The target was a polymerase nucleotidyl transferase domain-containing protein from the TACK group.

Target sequence: MSFPREDLAIEIQTWKLRELLKWRDYLEILVEAVKTVFGEGAEVYVFGSAVEGKLTVDSDVDIAIVLEGPPRAFWEKSRLLSRLWKVMEEKGVPWWYPFEIDLLTKEELSLLEGAKLVRVL

Starting minibinder: RRRYREYRQIFYRIMEGLPPPERDLAREAYDLFRQYARAEDLGQDPDELAEELKEALRRLRDFIREHPDDFSPAGISVPELLNLIEELIEEL

Here is the predicted structure of the unmutated complex.
Amino acid sequence: MSFPREDLAIEIQTWKLRELLKWRDYLEILVEAVKTVFGEGAEVYVFGSAVEGKLTVDSDVDIAIVLEGPPRAFWEKSRLLSRLWKVMEEKGVPWWYPFEIDLLTKEELSLLEGAKLVRVL
Amino acid sequence: RRRYREYRQIFYRIMEGLPPPERDLAREAYDLFRQYARAEDLGQDPDELAEELKEALRRLRDFIREHPDDFSPAGISVPELLNLIEELIEEL
């Protein structure tokens, strides 16, 4: 870490929380990047603490991207997610932004039992 | 799990310490780690994910070992970071 002093570490945590609270703005960029990488047929859902209004400094913004035929191989999913991140970063999303993104089928989406899902694409 | 949060911080330290072109290696490993952490919830095969994650972590470890001058860790030494990567590999 480039901030060895305690007051600098507190400053980083405060700044991270401020950026986390802007998740709707960054989500708009994510949606455009999803269209770029996966096309107009992809669906995007937000769930977890962000949509429940329960964000803390350690929270993630949980994203499900639903595709008709996502790759079965996990390394291929990771490569696609890396491609998505490159587009998002080019459009202004911080590389460290805590989007937790899953590429899912509709069947896999149904396994997120009990979650409040908000569709945004 | 509390282990998920600990390892997530390790991945962020690794990504922070790498220059942008090489950060992709760390991000790919982190994406596999996230898939591994959610495998049970999504009905995915955790053993297959663990094998892929171990390979990604070994590539990351080897890169850092071979290019210590390209790695600028923030607040953690390269040997300590390499030990944490090995620890995760052994746990999988």

All the structures and binding effects described here were computational predictions, not laboratory measurements.

The first step changed the binder's Arg8 to Lys and Leu42 to Ala. Arg8, in helix 1, had bonded to the target's Asp58 backbone and paired with Asp60, while Leu42, in helix 2, had rested on the target's Leu104. This binder was predicted to bind less avidly than the starting design, which remained the reference, our best design so far. No reliable pose emerged, and the two substitutions could not be separated here.

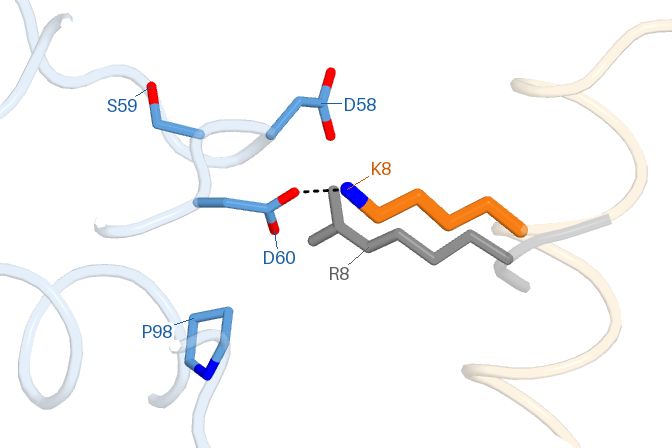
Arg8 to Lys near the target's Asp58 and Asp60, with the old side chain gray, the new one orange and target residues blue. Throughout, dashed lines are the polar contacts of just the one model drawn; some don't hold up in repeat predictions, and the text doesn't count them.

Next came Arg23 to Lys, where the binder's helix 2 had leaned on the target's Trp95. In predicted binding, this made the binder inferior to the reference. Its placement was uncertain, but lysine kept the charge, so arginine's flat guanidinium group may have mattered against the aromatic ring.

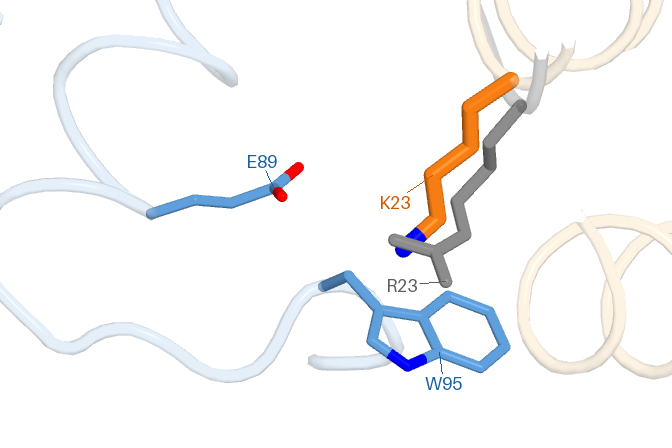
Arg23 to Lys, overlaid on the reference pose, with the target's Glu89 and Trp95.

One turn along, the binder's Arg27 went to Glu. The arginine had lain against the target's Trp85, formed a salt bridge with Glu89 and hydrogen-bonded to the Trp95 backbone. All told, the variant was expected to bind far more weakly. It had no dependable pose. Glutamate would probably repel Glu89, and it could not donate the hydrogen bond.

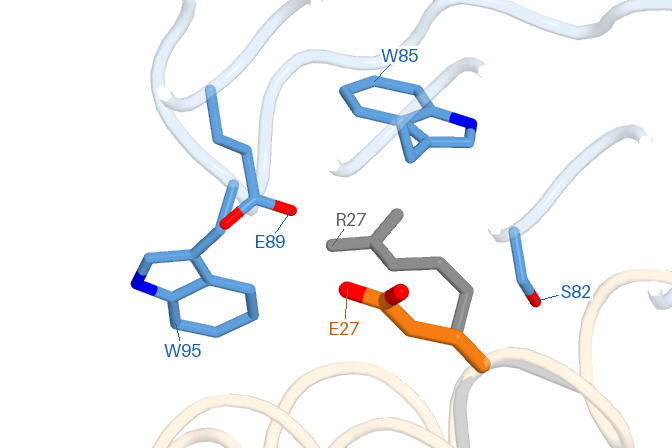
Arg27 to Glu, overlaid on the reference pose, with the target's Trp85, Glu89 and Trp95.

The binder's neighboring Glu28, which had only grazed the target's Ser78, Arg79 and Ser82, was changed to Gln. This binder was predicted to bind less avidly than the reference. The model could not place it securely, and such faint contacts explained little, though losing a negative charge near Arg79 may have contributed.

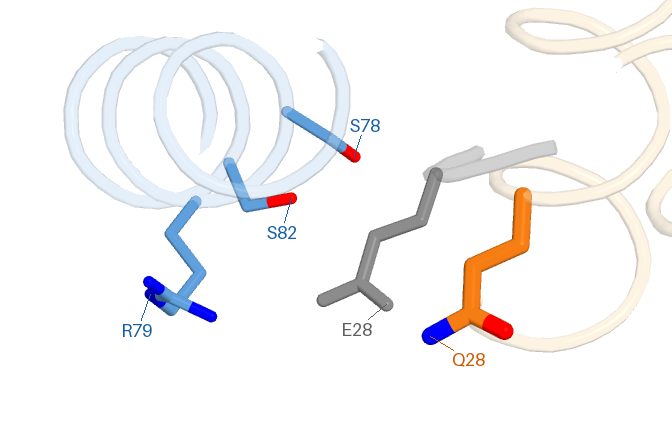
Glu28 to Gln beside the target's Ser78, Arg79 and Ser82.

Another step combined Arg34 to Met with Asp41 to Phe, both in the binder's helix 2. Arg34 had touched the target's Glu100 and bonded to the Ile101 backbone, while Asp41 had brushed Leu111. For binding, the pair was computed to be inferior to the reference. The pose was unresolved. Methionine could not replace arginine's hydrogen bond, but the phenylalanine might also have been responsible.

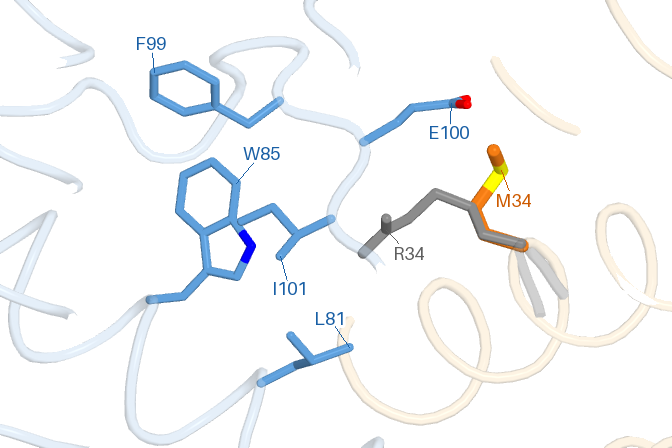
Arg34 to Met, overlaid on the reference pose, with the target's Glu100 and Ile101.

In the binder's helix 3, Glu48 went to Tyr, at a position that had rested against the target's Phe74. Overall, the variant was predicted to bind more weakly. No trustworthy pose showed why, but simply offering Phe74 another aromatic ring apparently did not help.

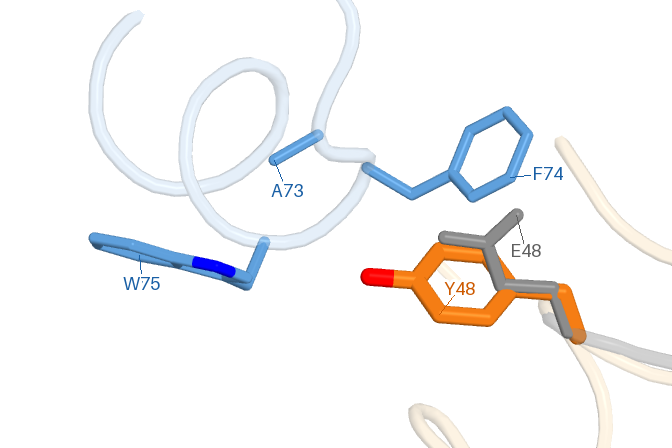
Glu48 to Tyr, overlaid on the reference pose, with the target's Phe74 and Trp75.

Then the binder's Ile76, a loop residue without steady target contact, went to Leu. This binder was expected to bind less avidly than the reference. Its position on the target was unclear, and the contacts offered no explanation.

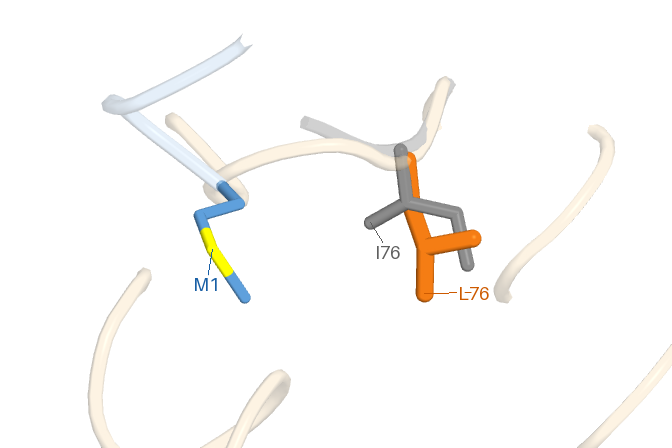
Ile76 to Leu, overlaid on the reference pose, with the target's Met1.

The next step tried Arg8 to Lys alone, again replacing the binder's link to the target's Asp58 backbone and Asp60. In predicted binding, this made the binder far superior, and it became the reference. Lys8 gave up the backbone bond but formed salt bridges with both Asp60 and Glu100. Elsewhere, the binder's Glu28 settled against the target's Ser78 and Ser82, and its Asp31 bonded to Ser78. Lysine's compact charged tip probably fitted better between the acids. By inference, Leu42 to Ala had been the liability in the first step.

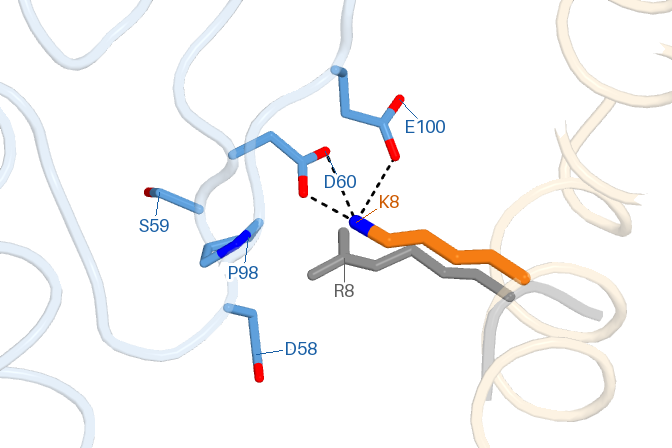
Arg8 to Lys among the target's Asp58, Asp60 and Glu100.

Further along helix 1, the binder's Tyr12, which had lain against the target's Trp96, went to Lys. All told, this variant was computed to bind far more weakly than the new reference. It found no convincing pose, perhaps because this arrangement depended on the aromatic contact.

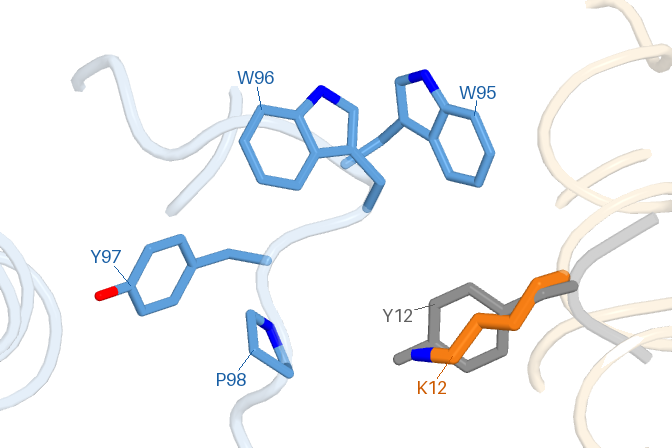
Tyr12 to Lys, overlaid on the reference pose, with the target's Trp96 and Pro98.

In the same helix, the binder's Glu16, which had touched the target's Trp95, was changed to Met. This binder was predicted to bind less avidly than the reference. Methionine still met Trp95, so the contacts left the decline unexplained, and a more hydrophobic side chain brought no apparent benefit.

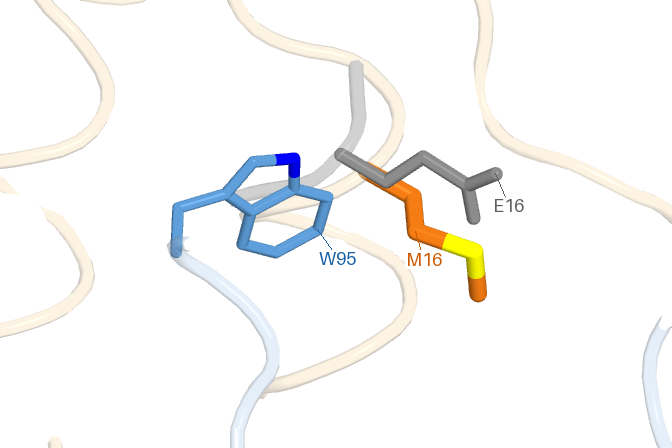
Glu16 to Met beside the target's Trp95.

Then came Glu48 to Gly, at the binder's helix 3 contact with the target's Phe74. For binding, the model rated this far inferior to the reference. No firm pose was found. Glycine removed the side chain and, being a poor helix former, may also have loosened helix 3.

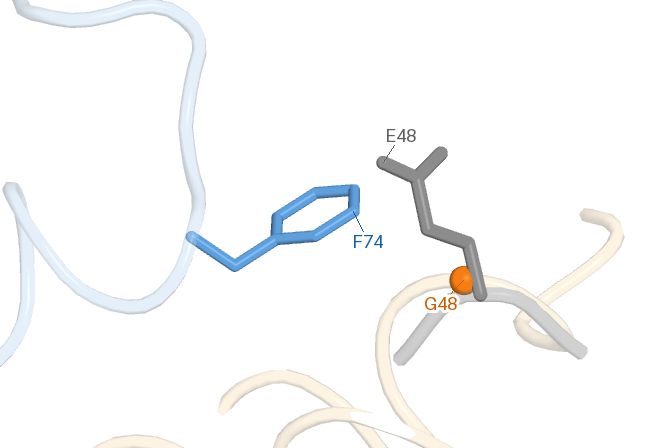
Glu48 to Gly, overlaid on the reference pose, with the target's Phe74.

In helix 2, the binder's Tyr30, which had hydrogen-bonded to the target's Glu100, went to Arg. Overall, the variant was expected to bind far more weakly. It could not be placed reliably, so a positive charge near Glu100 was apparently insufficient by itself.

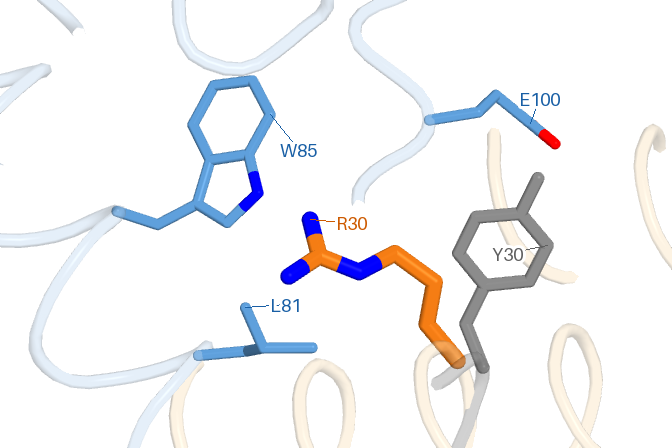
Tyr30 to Arg, overlaid on the reference pose, with the target's Trp85 and Glu100.

The following step paired Glu28 to Asp with Leu42 to Met. The binder's Glu28 had been touching the target's Ser78 and Ser82, and its Leu42 the target's Leu104. This binder was predicted to bind far less avidly than the reference. The pose was uncertain. Shorter reach at position 28, loss of leucine's branched shape at 42, or both could have been the cause.

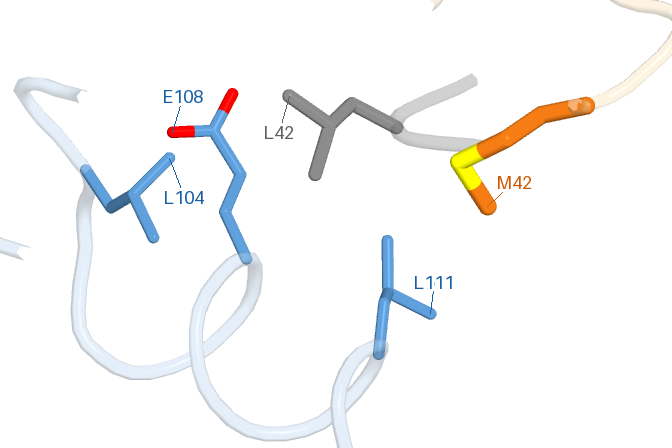
Leu42 to Met, overlaid on the reference pose, with the target's Leu104, Glu108 and Leu111.

Next, the binder's Lys8 went back to Arg, together with Arg23 to Asp. Lys8 had bridged the target's Asp60 and Glu100, and Arg23 had leaned on Trp95. In computed binding, the pair was far inferior to the reference. No credible pose appeared. Undoing the helpful lysine probably cost something, and an acid near the target's Glu89 may have added to that.

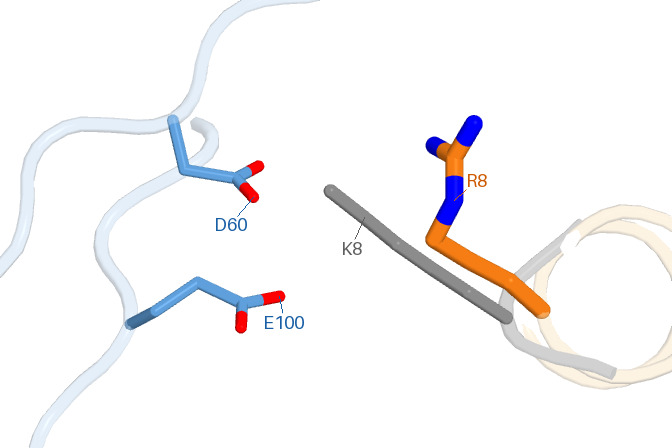
Lys8 to Arg, overlaid on the reference pose, with the target's Asp60 and Glu100.

Tyr30 to Arg then returned alongside Leu49 to Ile. The binder's Tyr30 had bonded to the target's Glu100, and Leu49, in helix 3, had touched Phe74. All told, this variant was predicted to bind more strongly, and it became the reference, keeping Lys8. The pose shifted, with Arg30 against Glu100 and Ile49 still on Phe74. The binder's Lys8 drew against Glu100, and its Gln9 gained contact with Asp58, including a backbone hydrogen bond. Meanwhile its Tyr12 left Trp96, Glu16 left Trp95, and Glu28 left Ser78. Since Arg30 alone had fared badly, isoleucine may have allowed a seating that accommodated it, although Ile49 was never tested alone.

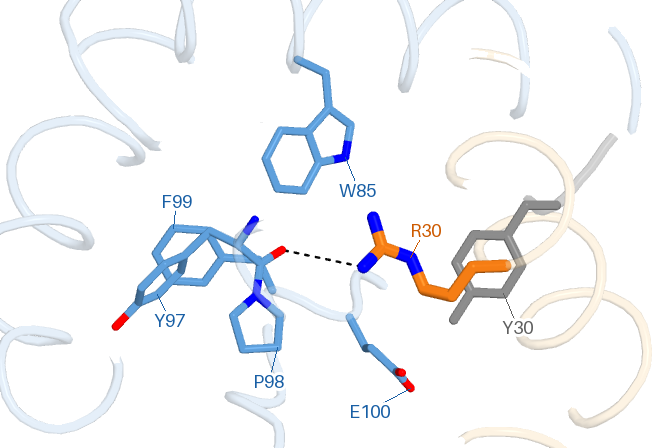
Tyr30 to Arg near the target's Trp85, Pro98 and Glu100.

Glu48 to Gly was repeated in this background, where the binder's glutamate only skimmed the target's Phe74 and Trp75. This binder was expected to bind far less avidly than the reference. Again the pose was unresolved. With so little contact to lose, a weakened helix seemed the likelier reason.

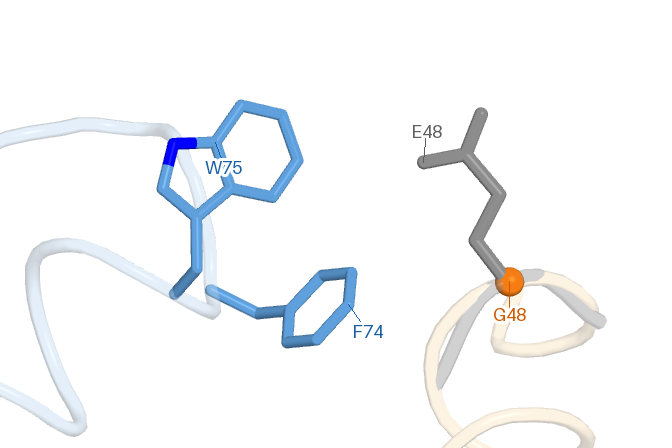
Glu48 to Gly, overlaid on the reference pose, with the target's Phe74 and Trp75.

Another step joined Tyr12 to Lys with Glu52 to Tyr. The binder's Tyr12 now rested on the target's Pro98 and bonded to Glu100, while Glu52, in helix 3, touched Phe74. In predicted binding, the pair was about on par with the reference, which was retained. Lys12 met Asp58 and formed a salt bridge with Asp60, and Tyr52 stayed on Phe74. The binder's Met15 and Arg30 gained contacts with Trp96, and its Glu48 with Phe74, but Gln9 lost Asp58 and Lys8 eased off Glu100. Gains and losses may have cancelled. Either the shifted pose or Tyr52 could explain why Lys12 was now tolerated.

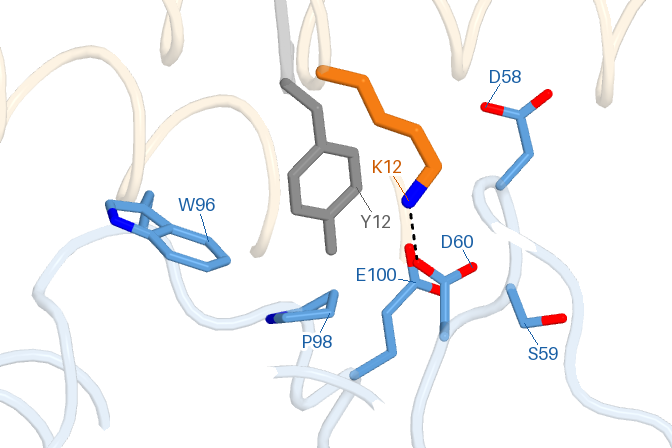
Tyr12 to Lys among the target's Asp58, Asp60, Pro98 and Glu100.

Then Glu40 to Arg was combined with Glu48 to Gly. The binder's Glu40, in helix 2, had no lasting target contact, and its Glu48 lay at the edge of the target's Phe74 and Trp75. Overall, the variant was computed to bind far more weakly. It lacked a reliable pose. Glycine alone had done similar harm, so little could be concluded about Arg40.

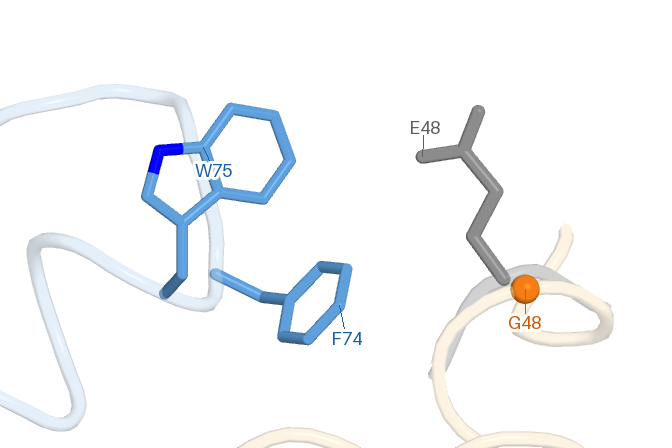
Glu48 to Gly, overlaid on the reference pose, beside the target's Phe74 and Trp75.

The best design therefore carried Arg8 to Lys, Tyr30 to Arg and Leu49 to Ile. It had a confidently modelled interface and was predicted to bind far better than the start.

Final minibinder: RRRYREYKQIFYRIMEGLPPPERDLAREARDLFRQYARAEDLGQDPDEIAEELKEALRRLRDFIREHPDDFSPAGISVPELLNLIEELIEEL

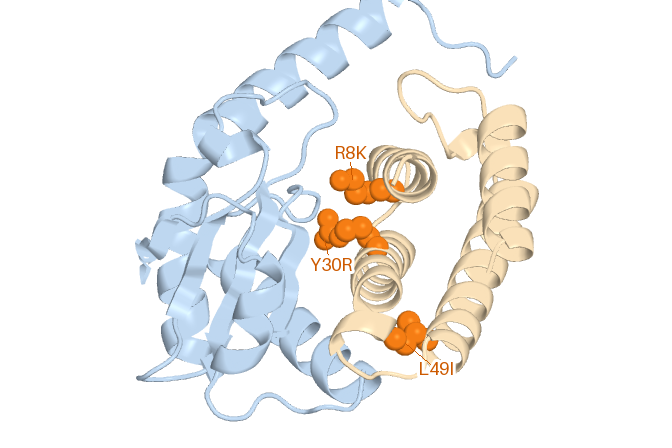
The whole final complex, with the target pale blue, the binder pale orange and the side chains changed from the start as orange spheres.

So what did this target want? The predictions favored positive side chains facing its acidic patch of Asp60, Asp62, Glu100 and Asp102. The binder supplied lysine rather than arginine at position 8, with arginines at 34 and 38, while Arg30 helped only in the company of Ile49. Around the target's Trp85, Glu89 and Trp95, they favored keeping the binder's Arg23 and Arg27, which could lie against rings and, at 27, also make polar bonds.

The target's Phe74 was covered by the binder's Leu32, Gln35, Ile49 and Glu52, and its Leu104 and Leu111 by Leu42, where branched, hydrophobic leucine seemed preferable. The predictions argued against an acid at binder position 27, glycine or tyrosine at 48, and assuming that extra hydrophobic bulk would help. They also favored judging substitutions in context, since those at 12 and 30 fared differently as the rest of the binder changed.